User: The target is a DUF1492 domain-containing protein from Lachnospiraceae.

Target sequence: MDKKILIEYADMKEEIKDLRRRIAEDKKKIEQLNKITVQDSVACGKKGNKPLRTVKITGFPQREYEKREFLLEKRIAKLQMLETDLLEKQIQVEEYIGQIKKSEIRMILRFYYIDDLSWVQVSHRMNEVFPKKRKAYTEDSCRCKHNRYLEKFEKTTETTVLKC

Starting minibinder: NEKKRKIKRSIFLLLYLMFREFGKSYGGNYNFLFKLYRALNNDPDEFEDLLKKFIDKAPKKNKKKLRKLYKKIMKKKKKYLKQ

Computed backbone of the complex, before any changes:
């Protein structure tokens, strides 16, 4: 198990965020098309105990509406699959982090990858967890410890210059 | 109709999973899935015919799983049309 699992997990979270944004955009576009349909349908229907009739309006872009609905449903289905896959990947990430012997490193990685915290927030949490440290944690020290740890376990030498 | 929309979404999720797992012959092209989606709305007999064609073209090793999935999809379709 190597840092690949951490990167894959982080990338998957970003894909999910992007997909949620696109789903929201698709819903807005469909709502705009529906406003046109509702406005014109009221002119053709009568009220009563029966549902309003749906009347097809000349010029309504039925094919475009169907394509947008299909794209929305496809993205929703993909999102559900990614969320399931993310849960499985999270279990692998927690197992990887849980095997780390140094509690300092384990906590830094947990705050960053599991809790999805910024490096500033990670440093604040580390100071809460380890308040008796001679030197307080900073954004840079947490990032540096993270980078050094991951570099140690890489068998293929790809040197990343660490900013510490 | 919220209930009808929820049933349709459930059907589409099954179609999407079916296509993703067993639709290699269609590559990344979801035109066939779009045909199923449109047929579900507009032509229930075409929907069934398209779904049967998908299963008939599938490799023999996959047909048992696809027939189980077909039964599940058609049961939900029956419920969907009653709405």
């Amino acid at each position: 198990m190597d840092k690949k699992i951490l990167i894959e997990y982080a990338d998957m979270k970003e894909e999910i965020k992007d997909l949620r944004r696109r789903i929201a955009e698709d819903k807005k576009k469909i709502e705009q098309l529906n406003k046109i349909t509702v406005q014109d349908s009221v002119a053709c229907g009568k009220k009563g105990n029966k549902p309003l009739r749906t009347v097809k309006i000349t010029g309504f872009p039925q094919r475009e509406y169907e394509k947008r609905e299909f794209l929305l449903e496809k993205r929703i289905a993909k999102l559900q699959m990614l969320e399931t896959d993310l849960l499985e990947k999270q279990i692998q990430v927690e197992e990887y982090i849980g095997q780390i012997k140094k509690s300092e490193i384990r906590m830094i990685l947990r705050f960053y990858y599991i809790d999805d915290l910024s490096w500033v927030q990670v440093s604040h949490r580390m100071n809460e967890v380890f308040p008796k440290k001679r030197k307080a944690y900073t954004e840079d020290s947490c990032r540096c410890k993270h980078n050094r740890y991951l570099e140690k376990f890489e068998k293929t030498t790809e040197t990343t210059v660490l900013k510490c | 109709n919220e209930k009808k929309r929820k049933i349709k979404r459930s059907i589409f999720l099954l179609l999407y999973l079916m296509f993703r797992e067993f639709g290699k012959s269609y590559g990344g092209n979801y035109n066939f899935l779009f045909k199923l989606y449109r047929a579900l709305n507009n032509d229930p007999d075409e929907f069934e015919d398209l779904l049967k064609k998908f299963i008939d073209k599938a490799p023999k090793k996959n047909k048992k799983k696809l027939r189980k999935l077909y039964k599940k999809i058609m049961k939900k379709k029956k419920k969907y049309l009653k709405q």

All structures here, and all verdicts on whether a change helps, hurts or preserves binding, are computed rather than measured.

In the first trial, what does G27D/F34Y do to the binder?

Model: It makes the binder far more likely to bind, by the model, and becomes the current lead. Loop residue G27 has no lasting contact, whereas D27 forms salt bridges with the target's K74 and K78, despite lying near the target's negative E15. On helix 2, Y34 keeps the phenylalanine's contacts with target K67 and F70 but loses E66. Elsewhere, binder R20 gains a salt bridge to D85, and binder Y26 a hydrogen bond to the K74 backbone. Pairing an acid with two lysines plausibly helps, though neither substitution is tested alone.

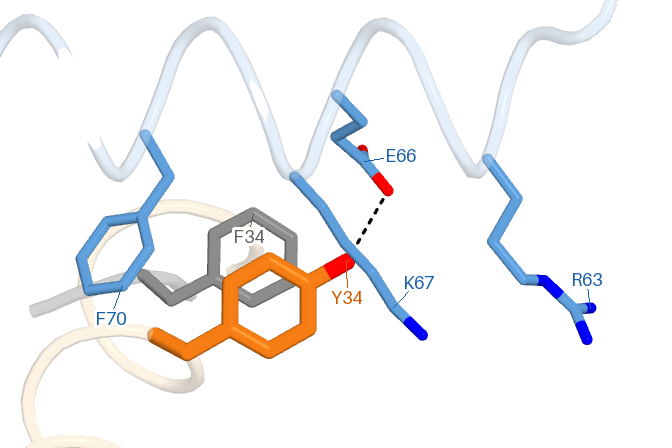
F34Y beside target R63, E66, K67 and F70, with the old side chain gray, the new one orange and target residues blue. These views use one predicted model apiece and draw its polar contacts as dashes; some don't hold up in repeat predictions, and the text doesn't count them.

User: What about R5K/R20N/L33A/Y37L?

Model: Binding becomes far less likely, and the model cannot place this variant reliably. In the current lead, R5 only grazes target E73, but R20 pairs with D85, L33 rests against F70 and K74, and Y37 hydrogen-bonds to E69 while touching E66 and F70. Removing a charge and shrinking two side chains around F70 may strip away too much.

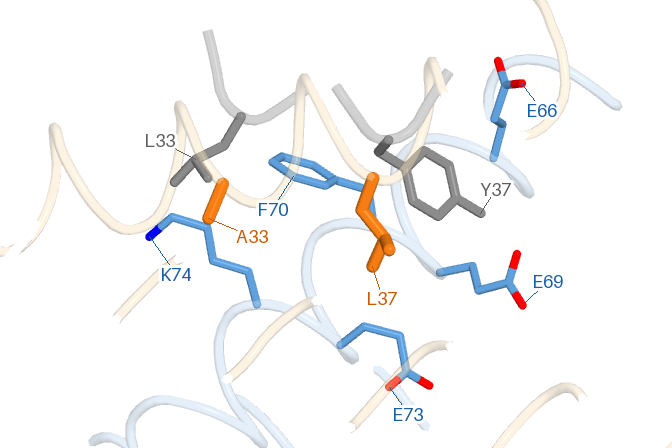
Y37L and L33A, overlaid on the earlier pose, near target E66, E69, F70, E73 and K74.

User: How does F12I/Y26P/G28S/Y37W fare?

Model: The model rates it much less likely to bind and finds no dependable arrangement. The substitutions alter the binder's two rings beside target F70, F12 and Y37, along with the loop, where Y26 holds K74 and K78 and G28 has no stable contact. Proline and the loss of glycine could distort that loop, but the four effects cannot be separated.

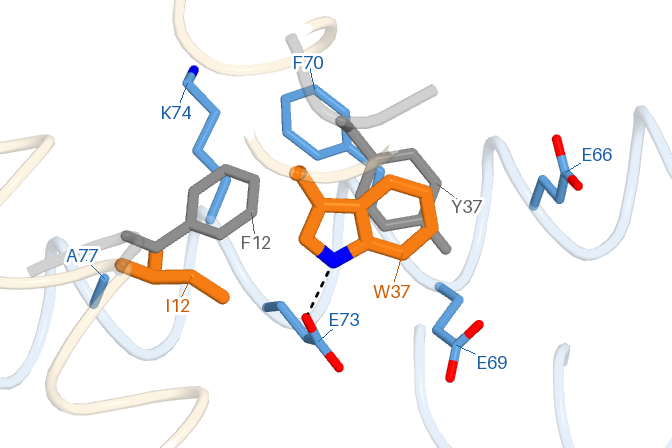
Y37W and F12I near target E66, E69, F70, E73, K74 and A77.

User: And R9F/L17Y/Y26Q/Y30W?

Model: Predicted chances of binding fall sharply, with no trustworthy complex. Phenylalanine cannot keep R9's salt bridge to target E73, and glutamine lacks the ring that Y26 lays against K74 and K78. Binder L17, against M81, and Y30, against F70 and L71, both grow, so crowding is also possible.

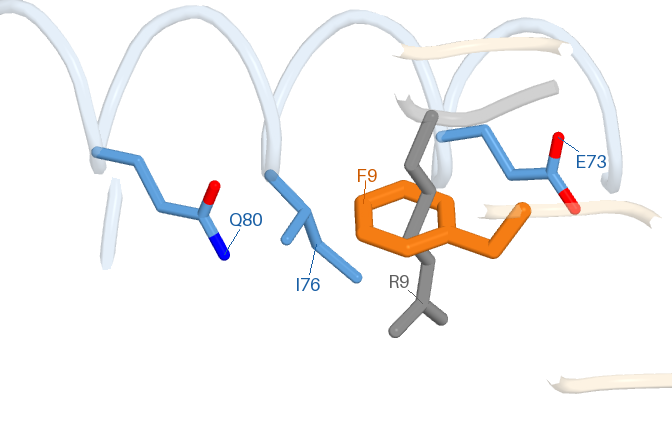
R9F beside target E73, I76 and Q80.

User: What happens with R9Y/F12Y/L13E/R38K?

Model: This too is far less likely to bind, and the model settles on no clear placement. Binder L13 sits against target A77, Q80 and M81, a largely nonpolar patch that may not suit a charged glutamate. The variant also gives up R9's pairing with E73, adds a hydroxyl to F12 beside F70, and shortens R38, the partner of E66.

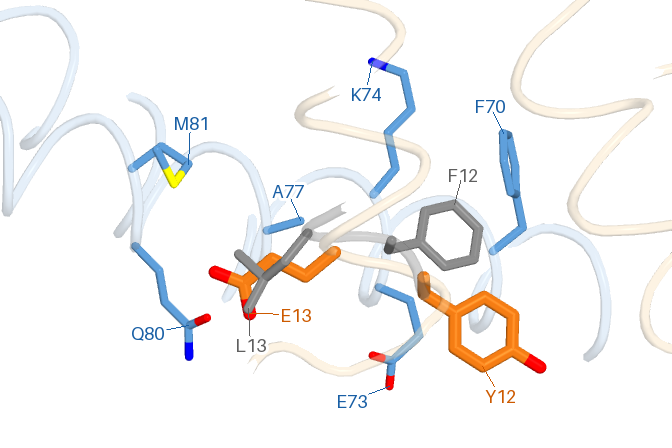
L13E and F12Y, overlaid on the earlier pose, near target F70, E73, K74, A77, Q80 and M81.

User: What does the model make of Y16F/Y37W?

Model: It finds binding much less likely and the docking uncertain. In the current lead, Y16 lies against target K78 and M81, and Y37 hydrogen-bonds to E69. Both positions stay aromatic but lose their hydroxyls, and position 37 gets bulkier. The known contacts do not explain so large a drop.

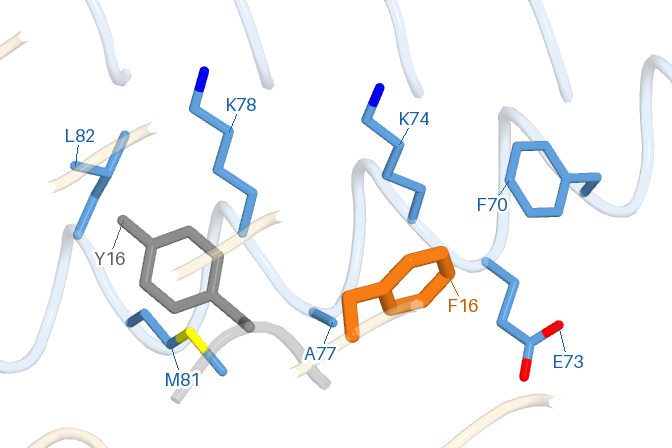
Y16F among target F70, E73, K74, A77, K78, M81 and L82.

User: Next is R5V/L13I/R20I/D27I.

Model: By the model, it is far less likely to bind, and its position on the target is unresolved. Isoleucines cannot make the salt bridges from binder R20 to D85 or from D27 to K74 and K78, which may be the main cost. Valine and isoleucine also branch close to the backbone, which can weaken helix 1 at positions 5, 13 and 20.

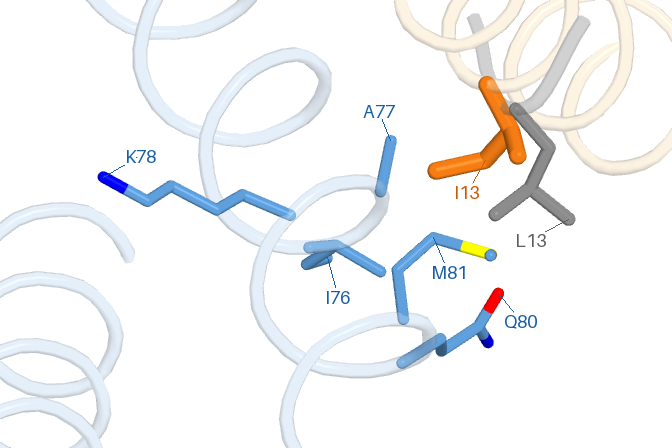
L13I, overlaid on the earlier pose, near target I76, A77, K78, Q80 and M81.

User: How about K8R/R9I/L13Y/Y37W?

Model: This variant is more likely to bind, by the model, and takes over as the current lead. Binder K8 pairs only with target E69, while R8 reaches both E69 and E73, as R5 now does too. I9 gives up the arginine's salt bridge but nestles against E73, I76 and A77. Y13 keeps Q80 and M81 and loses A77. W37 still covers E66, E69 and F70, with its hydrogen bond moving from E69 to E73.

Neighboring arginines seem to take over the charge pairing, leaving position 9 to cover a nonpolar patch, though no substitution can be credited alone. Y37W also appears in two variants that fare badly, so its effect probably depends on its companions.

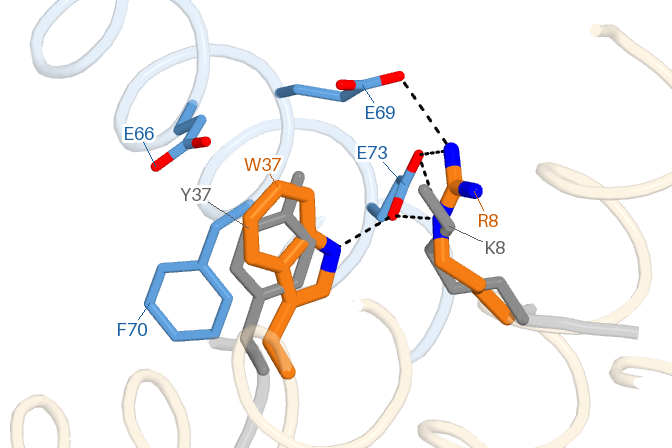
Y37W and K8R beside target E66, E69, F70 and E73.

User: What follows from L17K/Y26L?

Model: The design becomes less likely to bind, by the model. Binder L17 rests on target M81, which K17 hardly reaches. L26 has no persistent contact, losing the tyrosine's hydrogen bond to the K74 backbone and its contacts with K74 and K78. Binder Y16 picks up K74 and A77, apparently without making up the difference.

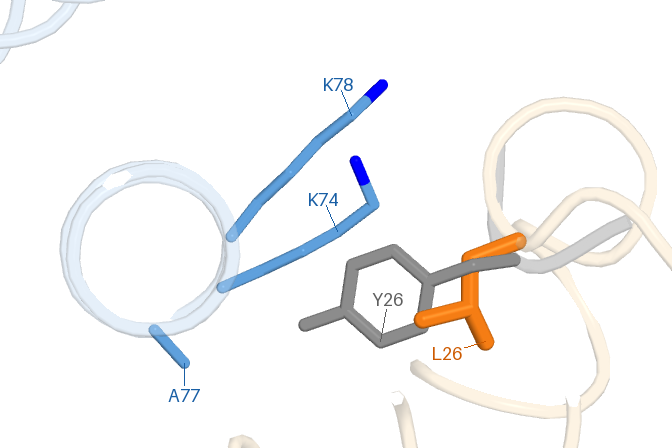
Y26L near target K74, A77 and K78.

User: And Y16F/Y30D?

Model: The model finds it about as likely to bind, so the current lead stays. F16 adds target K74 and A77 to the tyrosine's contacts with K78 and M81. D30 trades contact with F70 and L71 for a salt bridge to K74, while binder D27 loses its own bridge to that lysine and Y26 loses its hydrogen bond. K74 seems simply to switch partners.

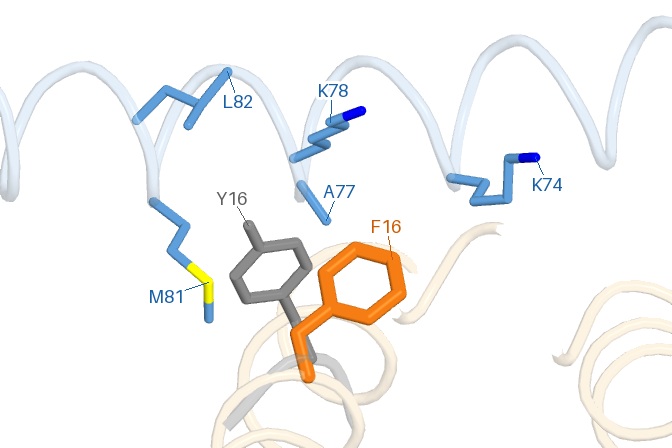
Y16F among target K74, A77, K78, M81 and L82.

User: Where does F12I/Y26L land?

Model: Its predicted likelihood of binding is essentially unchanged, and it is not carried forward. On helix 1, F12 touches target F70, whereas I12 meets E73, K74 and A77. L26 again loses the tyrosine's contacts. Either I12 compensates, or Y26 is dispensable and L17K accounts for the drop with L17K/Y26L.

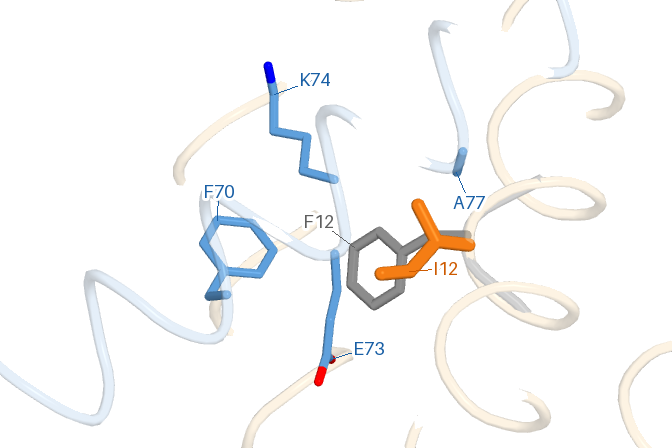
F12I beside target F70, E73, K74 and A77.

User: What does Y13W/Y16F do?

Model: It leaves the binder less likely to bind, by the model. W13 touches target Q80 and M81 just as Y13 does, and F16 adds A77. However, binder Y26 loses its hydrogen bond to K74, and Y34 loses K67. Two altered rings sharing M81 might shift the fit, but the contacts identify no clear cause.

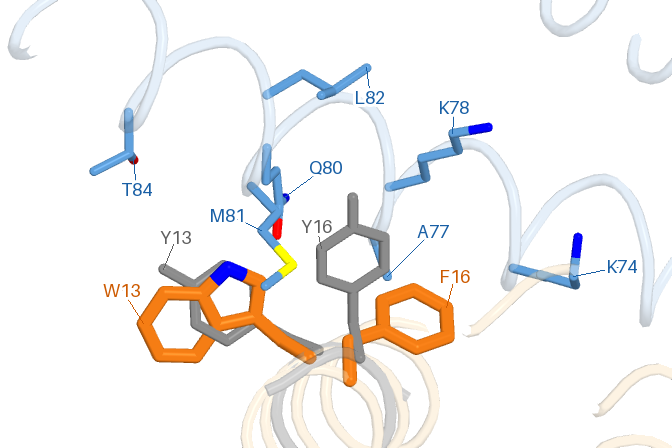
Y13W and Y16F near target K74, A77, K78, Q80, M81, L82 and T84.

User: What about I9L/Y34N/W37E/R38H?

Model: Binding is much less likely, with no convincing modelled complex. I9L is a mild change beside target I76, but helix 2 loses two rings that cover F70, Y34 and W37, and probably R38's salt bridge to E66. E37 would also bring a negative charge close to the target's E66, E69 and E73, so repulsion is plausible.

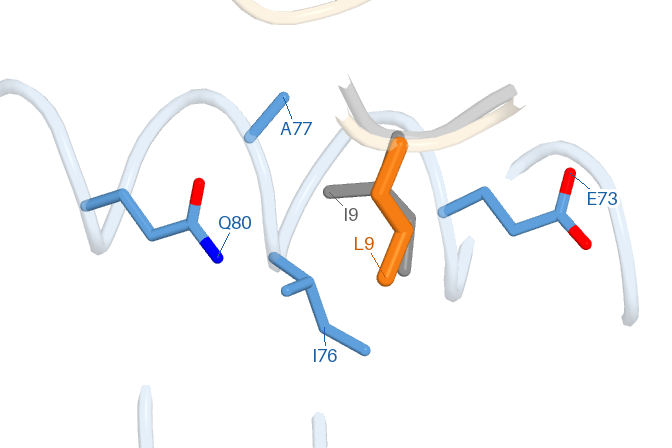
I9L, overlaid on the earlier pose, near target E73, I76, A77 and Q80.

User: How does Y16W/Y34K turn out?

Model: The modelled chance of binding drops steeply, and no reliable binding mode emerges. Tryptophan may be too large for binder Y16's place against target K78 and M81. Lysine at 34 takes a ring away from F70 and would put a positive charge near the target's K67. Either could be responsible.

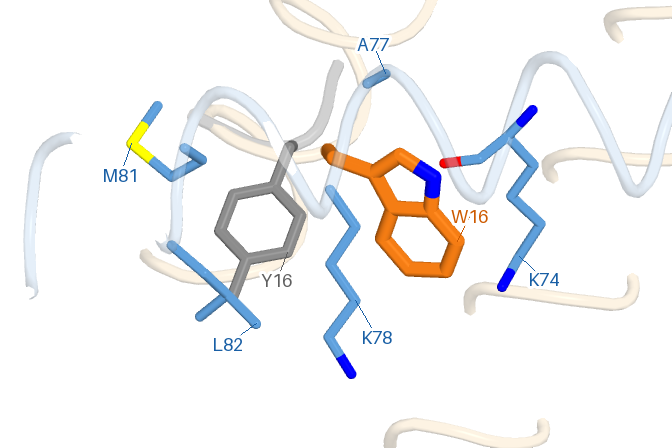
Y16W, overlaid on the earlier pose, near target K74, A77, K78, M81 and L82.

User: And F12P/Y26P/D27E/R38N?

Model: The model judges it far less likely to bind and cannot dock it with any certainty. Proline at 12 probably disrupts helix 1, besides removing a contact with target F70. In the loop facing K74 and K78, P26 restricts the backbone and E27 lengthens the acid. N38 lacks the charge to pair with E66.

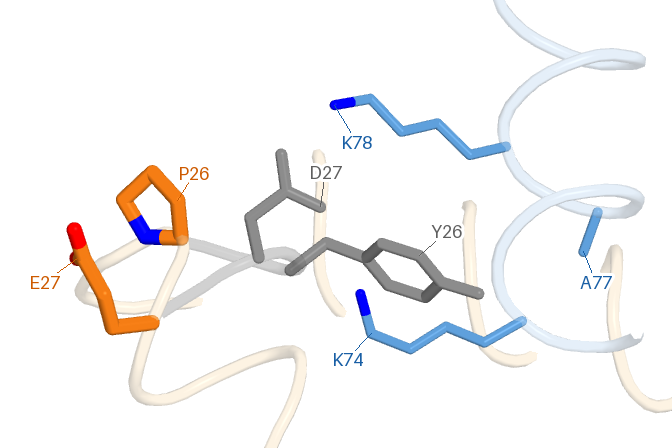
Y26P and D27E, overlaid on the earlier pose, near target K74, A77 and K78.

User: What is the effect of I9N/Y30M?

Model: It is much less likely to bind, by the model, and its placement is unclear. Binder I9 lies against target E73, I76 and A77, and Y30 against F70 and L71. Since position 30 accepts aspartate alongside Y16F, suspicion falls more on asparagine, which is polar and a poor helix former, though it is not isolated.

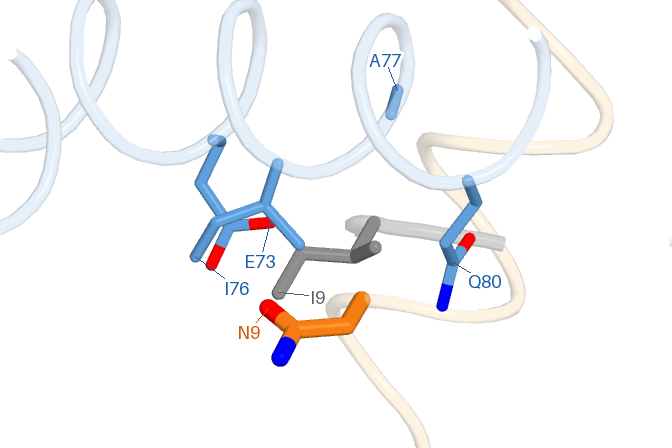
I9N beside target E73, I76, A77 and Q80.

User: How does F12I/F19Y/N31E/N41K compare?

Model: It is about equally likely to bind, by the model, and the current lead stands. I12 again exchanges target F70 for E73, K74 and A77. Binder positions 19 and 31 make no sustained contact before or after. K41 adds a salt bridge to E69 without an overall gain, perhaps because R5 and R8 already pair with that acid.

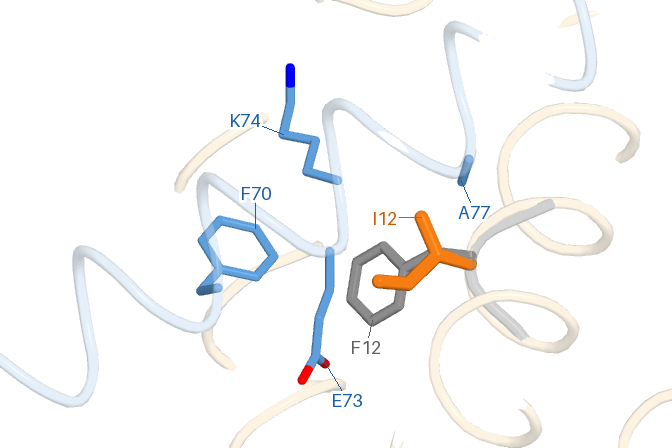
F12I next to target F70, E73, K74 and A77.

User: Which design is best overall?

Model: The one from trial 8, carrying K8R/R9I/L13Y/G27D/F34Y/Y37W. It has a confidently predicted interface and is far more likely to bind than the starting design, by the model.

Final sequence: NEKKRKIRISIFYLLYLMFREFGKSYDGNYNFLYKLWRALNNDPDEFEDLLKKFIDKAPKKNKKKLRKLYKKIMKKKKKYLKQ

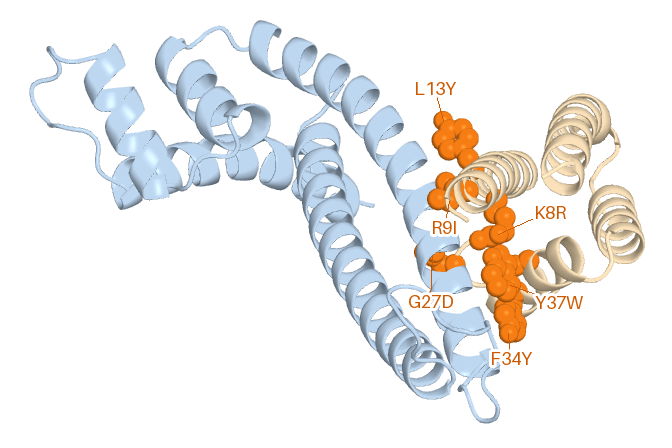
The final complex, with the target pale blue, the binder pale orange and side chains that differ from the start as orange spheres.

User: What does this target want from a binder?

Model: The predictions favor a nonpolar center bordered by matched charges, although every trial combines substitutions, so individual preferences are inferred. Binder L33 and aromatic rings at 34 and 37 cover target F70. I9 covers I76 and A77, while Y13, Y16 and L17 surround M81. Arginines at binder positions 5, 8, 20 and 38 meet the target's acidic E66, E69, E73 and D85, and an aspartate at 27 meets K74 and K78.

There is some latitude, since isoleucine at 12, phenylalanine at 16, leucine at 26 and aspartate at 30 each appear in a variant that matches the best design. The predictions disfavor variants that bring prolines into helix 1 or the loop, charges at 13 or 17, asparagine at 9, tryptophan at 13 or 16, or nonaromatic side chains at 34 or 37, particularly where they would face a like charge on the target.